Mutating a minibinder against a bacterial Hsp20/alpha crystallin family protein

Target, a bacterial Hsp20/alpha crystallin family protein: MSRDKSRQAPDIETASTMEDELDFLFSNFFGSHYPTLYRKELSWRPPTDFYEIETDYVAILELAQVGTDDVSVTLQDGMLSIRGNRKAVPPAERRRYHKMEIHYGPFEQRIAVPGDIDMENLSAHYKDGFLEIRLPKKPASSAGVVDIKVE

Starting binder: SDEDEEKKKILEMFSDEVLEAFKNGQRYEMRYMLDEGLLEDEEHRKLFDNIELVYNLTEEVLAERARERQQ

Backbone model:
């Protein structure tokens, strides 16, 4: 019988949020050595280029090993949002880490789009670990001239 | 092994969603300690080894759950 089992058993039935459950897990396992640099990072930010050419705004995101079903791209009120989740491939063996820079888990990128967009021709394409999002600009030249039919 | 099993019993009380977020926090701490070269200090090395063990156990719990869903 483990003498610490009852002291490590949480009152899980009173935990009401993910934050409470995470706080318990960190305290329970790492309490005397609780990482003082722990920050609650719910999402990481993919490396992103955002640029414009004459016809389009273009976003390029580095998102290796993310399935297209695990990425959501939305444009609302001039804000382009890219959200998703990158899961590690499950290991066959326990690992001893000497370097650990690859980000996993939920990610989010948000980009303000500076001009008007042709909402009919938006596209997103995932290839070779990069997500390319293309936002065509509205044609500016048609706004100044309108032919009105005389009947 | 017995201590590992006790730890896994605690982990098994939490959802996949919570355990994935727990792994994210553990990765953050391990990455920081490796990047800053803190493992020459005995206290940091002990903490890192414990975080790493629990990280591996968390992955084992999630893998076991995935296998059980396929049965």
């Amino acid at each position: 019988m483990s003498r610490d089992k009852s002291r490590q058993a949480p009152d899980i039935e009173t935990a009401s949020t993910m934050e409470d459950e995470l706080d318990f897990l960190f305290s329970n396992f790492f309490g005397s050595h609780y990482p003082t640099l722990y920050r609650k990072e719910l999402s990481w930010r993919p490396p992103t280029d955002f640029y414009e050419i004459e016809t389009d705004y273009v976003a390029i995101l580095e998102l290796a090993q993310v399935g297209t079903d695990d990425v959501s791209v939305t444009l609302q009120d001039g804000m382009l949002s890219i959200r998703g989740n990158r899961k590690a491939v499950p290991p066959a063996e326990r690992r001893r880490y000497h370097k650990m820079e690859i980000h996993y888990g939920p990610f989010e990128q948000r980009i303000a789009v500076p001009g008007d967009i042709d909402m009919e021709n938006l596209s997103a394409h995932y290839k070779d670990g990069f997500l390319e999002i293309r936002l065509p600009k509205k044609p500016a030249s048609s706004a100044g001239v309108v032919d009105i039919k005389v009947e | 092994s017995d201590e590992d099993e006790e730890k896994k019993k605690i982990l098994e009380m939490f959802s996949d969603e919570v355990l994935e977020a727990f792994k994210n926090g553990q990765r953050y701490e391990m990455r920081y300690m490796l990047d800053e070269g803190l493992l020459e200090d005995e206290e940091h090395r002990k903490l890192f080894d414990n975080i790493e063990l629990v990280y591996n156990l968390t992955e084992e719990v999630l893998a076991e759950r995935a296998r059980e869903r396929q049965q």

All structures here are predictions, and every effect on binding comes from a calculation rather than an experiment.

1. What does L19Y/V54K do to the starting binder? Result: It ranks far worse and is dropped. Binder Leu19 only grazed target Leu25, while Val54 rested against target Phe29 and Phe30. A charged lysine plausibly suits those rings poorly, but the candidate has no reliable bound structure, and Tyr19 may share the blame.

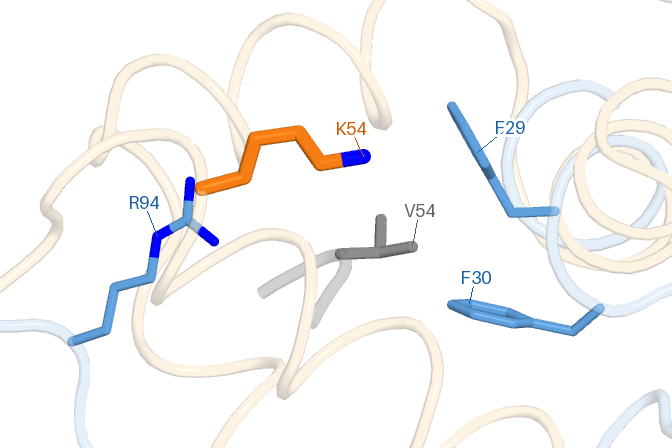
V54K laid onto the earlier pose, with the old side chain gray, the new one orange, and target Phe29, Phe30 and Arg94 blue. Only one of the repeated predictions is pictured each time, with dashes for its possible hydrogen bonds; the description keeps to bonds found in a majority of the models.

2. How does D4E/R27H/E29K compare with the parent sequence? Result: It ranks about the same and is not kept. Binder Glu4 preserves the salt bridge to target Arg94. His27 retains target Met100 and the hydrogen bond to the Ile102 backbone but loses Tyr104, while binder residue 29 trades target Pro35 for Tyr34.

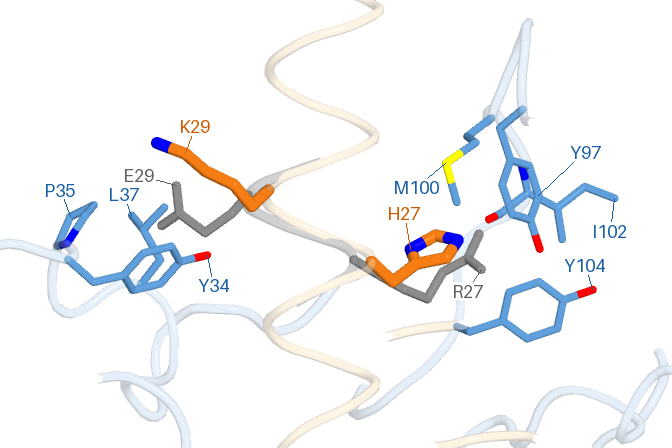
R27H and E29K with target Tyr34, Pro35, Met100, Ile102 and Tyr104.

3. What follows from N24V/M30E, both in helix 2? Result: The predicted effect is neutral, so the parent sequence stays. Binder Val24 settles against target Gly105 and Pro106, which asparagine only brushed, and Glu30 still meets target Met100. Losses elsewhere, including binder Arg27's hydrogen bond to target Ile102, may offset the added packing.

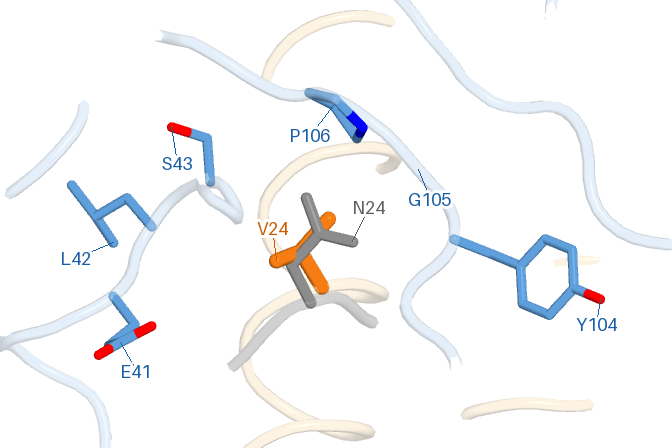
N24V with target Tyr104, Gly105 and Pro106.

4. How does L19Y/F48P/L57Q fare? Result: The predicted effect is strongly negative, and the candidate is discarded. The original residues made only glancing contact with target Leu25, Tyr97 and Arg94, respectively, and no dependable pose emerges. Proline may break helix 3, although L19Y, shared with candidate 1, is also suspect.

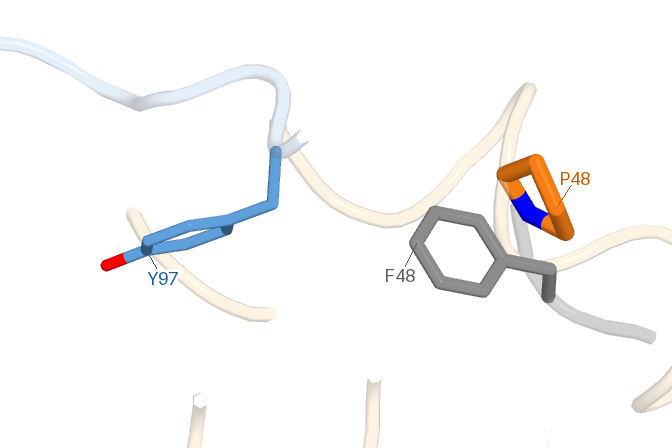
F48P laid onto the earlier pose, beside target Tyr97.

5. What happens with E52K/E60A in helix 3? Result: The ranking is essentially unchanged, and the parent sequence stays. Binder residue 52 loses its salt bridge to target Arg96 and hydrogen bond to Tyr97, and residue 60 its bridge to target Arg94. The pose shifts, bringing binder Leu47 against target Phe30 and Tyr34, which may compensate.

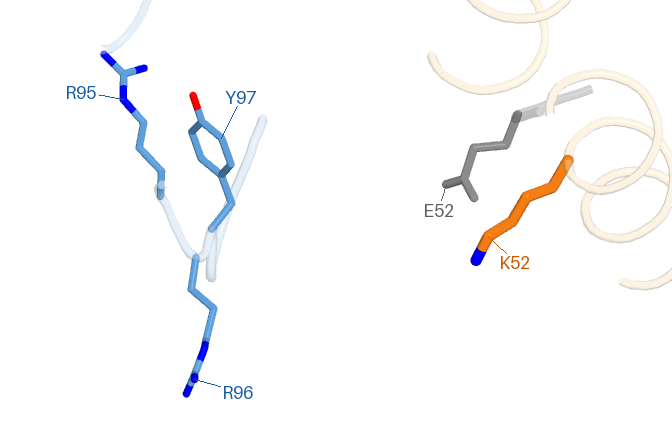
E52K with target Arg95, Arg96 and Tyr97.

6. What is the effect of Y28E/N50V? Result: The modelled interaction gets stronger, and this becomes the parent sequence. Binder residue 28 moves from target Leu37 to Leu42, while binder Glu29 gains packing and a backbone hydrogen bond with target Leu37. Val50 gives up a hydrogen bond to the target's Phe29 backbone but offers a nonpolar surface to its Phe30 ring. Either mutation could account for the gain.

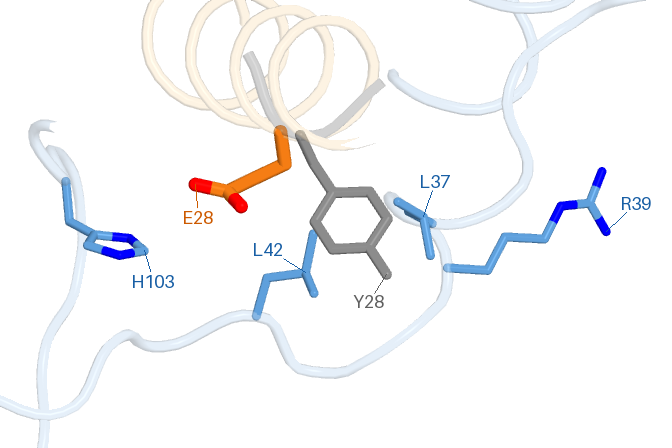
Y28E with target Leu37, Arg39, Leu42 and His103.

7. Where does M13Q/N24Y/Y32D rank? Result: About level with the parent sequence, which is retained. Binder Tyr24 reaches target Leu42, Ser43, Trp44 and Pro106, hydrogen bonding to the Ser43 and Trp44 backbone. Asp32, however, loses tyrosine's packing against target Leu37, so the changes may cancel. Binder residue 13 has no lasting contact before or after.

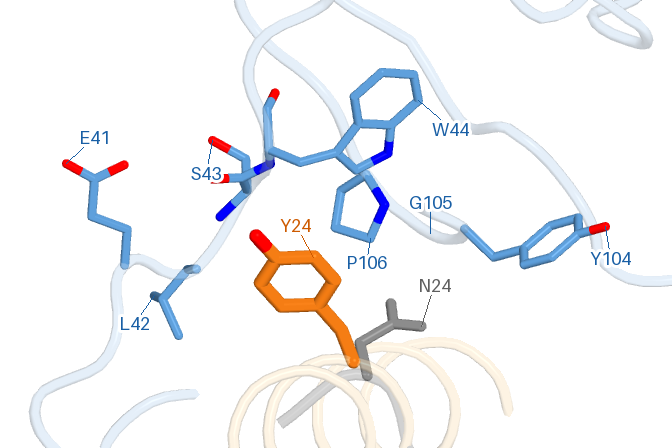
N24Y with target Leu42, Ser43, Trp44 and Pro106.

8. What does A21F/R31N/L34Y do in helix 2? Result: The modelled interaction gets weaker, and the mutations are dropped. Binder Arg31 hydrogen bonded to the backbone of target Met100, Glu101 and Ile102, whereas the shorter asparagine reaches only Met100. Tyr34 largely loses leucine's packing along target His98 to Met100. Loosening this loop probably outweighs binder Phe21's added contacts with target Met18 and Leu42.

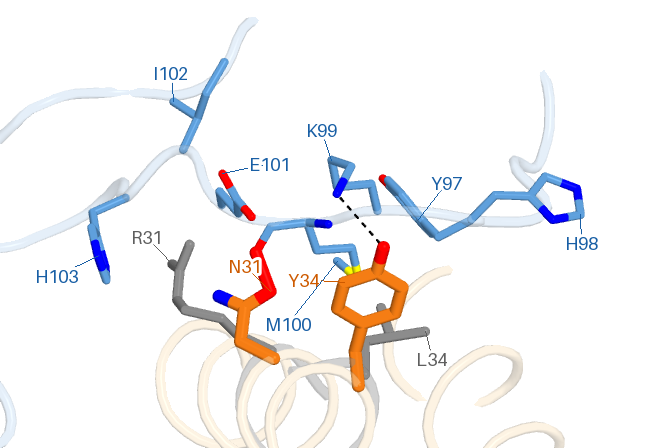
R31N and L34Y with the target loop from Tyr97 to His103.

9. How does F22Y/E29R/V54A compare? Result: It ranks far worse and is rejected. Binder Phe22 sat among target Leu25, Phe26, Phe29 and Phe30, and binder Val54 shared the last two. Adding a hydroxyl and trimming the valine could spoil this hydrophobic cluster, while Arg29 could disturb contact with target Leu37. Without a trustworthy pose, these remain guesses.

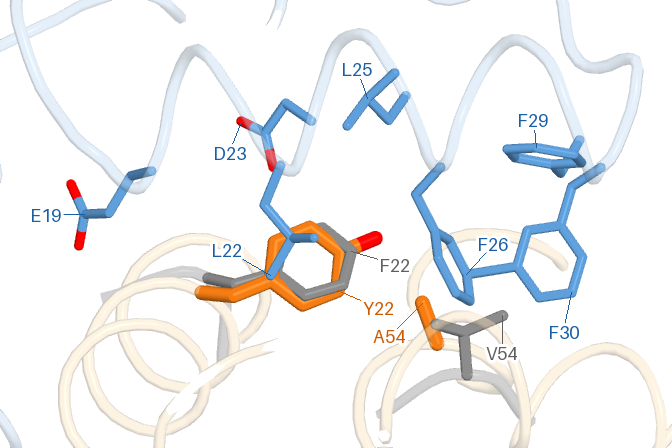
F22Y and V54A with target Leu25, Phe26, Phe29 and Phe30.

10. What comes of E29K/D49A/L57F? Result: The predicted effect is negative, so the parent sequence stands. Binder Lys29 still touches target Leu37 but lacks the backbone hydrogen bond. Target Arg96 loses its salt bridges to binder residues 49 and 52. New packing between binder Phe57 and target Arg94 apparently cannot repay these polar losses.

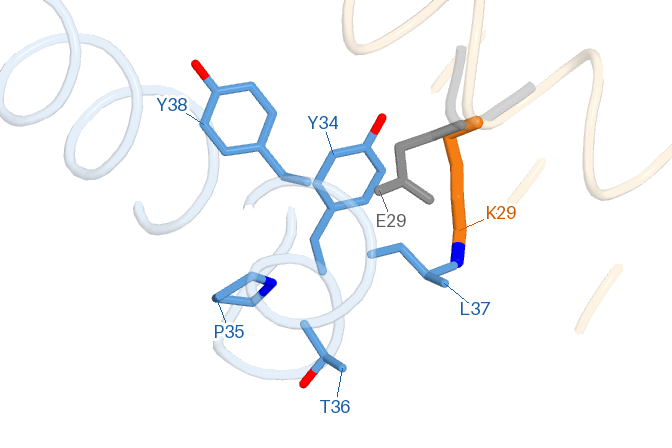
E29K with target Tyr34, Pro35 and Leu37.

11. How does E29V/M30I fare? Result: It ranks worse and is set aside. Binder Val29 exchanges target Pro35 and Leu37 for Tyr34 and Tyr38, losing the hydrogen bond. Ile30 keeps target Met100, although binder Leu34 loses that contact and binder Tyr32 leaves target Leu37. Both new side chains are beta-branched, which might also strain helix 2.

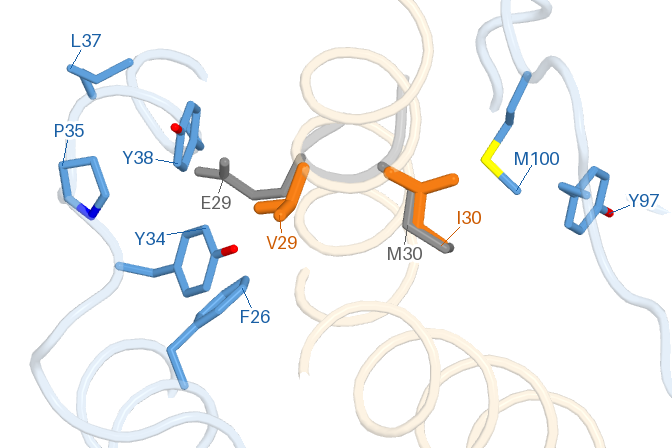
E29V and M30I with target Tyr34, Leu37, Tyr38 and Met100.

12. What happens with E29M/E52D/V54Y? Result: The modelled interaction weakens, and nothing is carried forward. Binder Met29 contacts target Phe26, Phe30, Leu37 and Tyr38 but forfeits the hydrogen bond. The shorter Asp52 scarcely reaches target Arg96 and Tyr97. Tyr54 stays on target Phe29 and Phe30, while binder Lys7 loses Phe29. Extra hydrophobic contact seems not to replace the lost polar bonds.

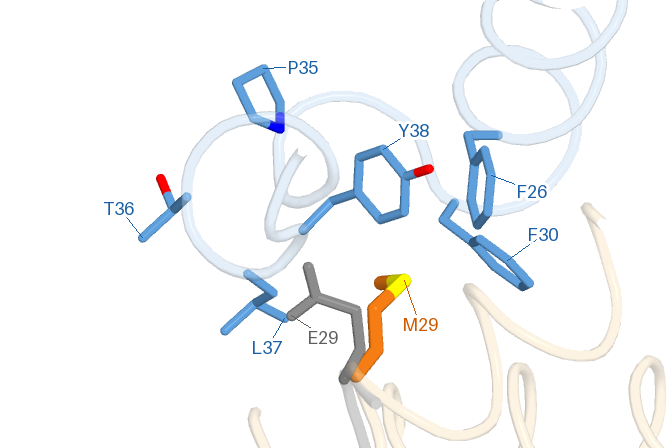
E29M with target Phe26, Phe30, Leu37 and Tyr38.

13. Where does I10L/D49G/E60H rank? Result: Worse than the parent sequence, which remains. Binder Leu10 adds target Phe24 and Asn28 to the existing Phe29 contact, but Gly49 and His60 give up salt bridges to target Arg96 and Arg94. Candidate 5 tolerated losing Glu60, so suspicion leans toward position 49, where glycine may also destabilize the helix.

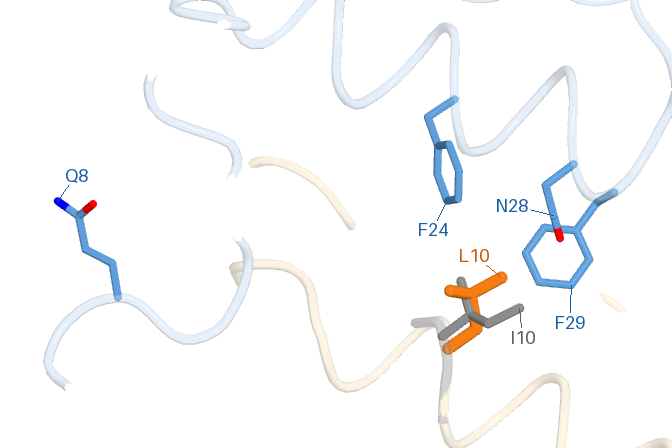
I10L with target Phe24, Asn28 and Phe29.

14. What is the effect of G25M/R31E/E52Y? Result: The predicted effect is negative, and the candidate is dropped. Binder Met25 gains packing against target Leu22, Phe26 and Tyr38, but Glu31 and Tyr52 lose hold of the target loop spanning Arg96 to His103, and the binder shifts. Glutamate cannot donate arginine's hydrogen bonds and may be repelled by target Glu101.

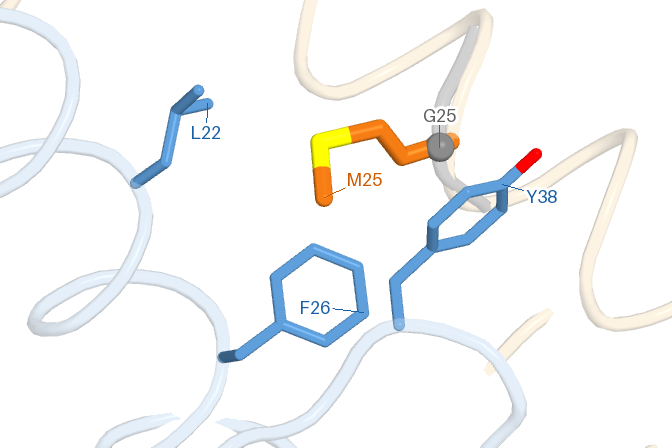
G25M, with the old binder laid onto the new pose, beside target Leu22, Phe26 and Tyr38.

15. How does N24Y/V50Q/N56H compare? Result: It ranks better and becomes the parent sequence. Binder Tyr24 lies against target Tyr104 and Gly105. Gln50 restores the hydrogen bond to the target's Phe29 backbone while keeping Phe30. His56 retains asparagine's contacts with target Arg94 and the Arg95 backbone, and adds packing on Arg95. Each could help, but none is tested alone, and N24Y also appeared in the neutral candidate 7.

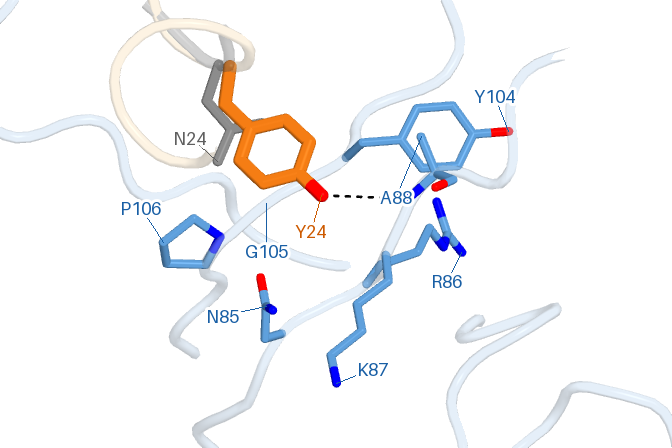
N24Y with target Tyr104, Gly105 and Pro106.

16. What follows from Y32D/L34M/D35Q? Result: The predicted effect is positive, and the mutations are kept. Binder Asp32 trades packing on target Leu37 for a salt bridge with Lys40, which it did not form in candidate 7. Met34 preserves contact with target Tyr97 through Met100, and Gln35 removes a negative charge near target Glu101. Better charge matching is a plausible explanation.

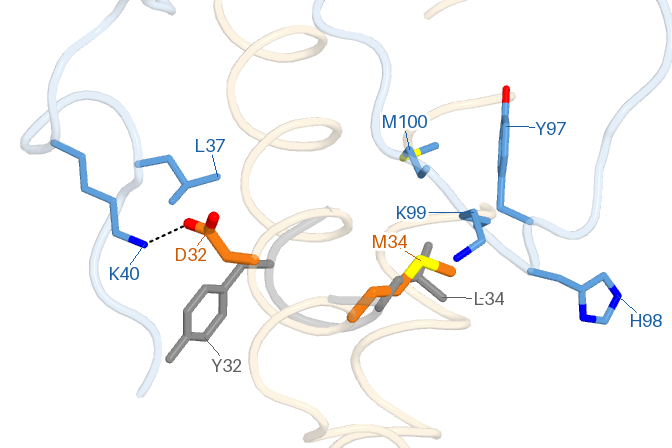
L34M and Y32D with target Leu37, Lys40 and Tyr97 through Met100.

Candidate 16 is the best overall and ranks far better than the start, carrying N24Y/Y28E/Y32D/L34M/D35Q/N50Q/N56H. Its sequence is: SDEDEEKKKILEMFSDEVLEAFKYGQREEMRDMMQEGLLEDEEHRKLFDQIELVYHLTEEVLAERARERQQ

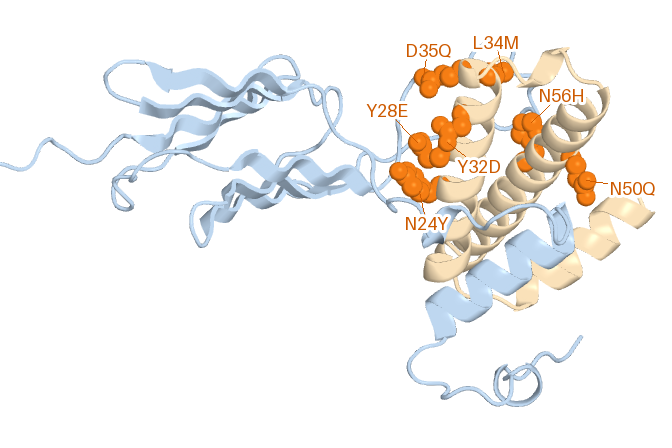
The final complex, with the target pale blue, the binder pale orange and side chains that differ from the start as orange spheres.

The predictions favor a hydrophobic face against the target helix running from Met18 to Phe30, supplied by binder Phe14, Val18, Phe22 and Val54, with Gln50 adding a backbone hydrogen bond. Along the target's Tyr97 to His103 loop, they favor a long hydrogen bond donor at binder position 31 and leucine or methionine at 34. Binder Tyr24 extends the interface, bonding to the backbone of target Ser43 and Trp44 in the final model.

The models also favor acidic side chains near the target's basic ones. Binder Glu29 and Asp32 end up paired with target Lys40, while a neutral residue 35 avoids repelling target Glu101. Binder Asp49 seems worth keeping, although its salt bridge is absent from the final model.

Since mutations always came in groups, the cautions are tentative. The predictions argue against tyrosine at binder position 19, proline in helix 3, disturbing Phe22 or Val54, replacing Arg31, and trading polar anchors for extra hydrophobic bulk.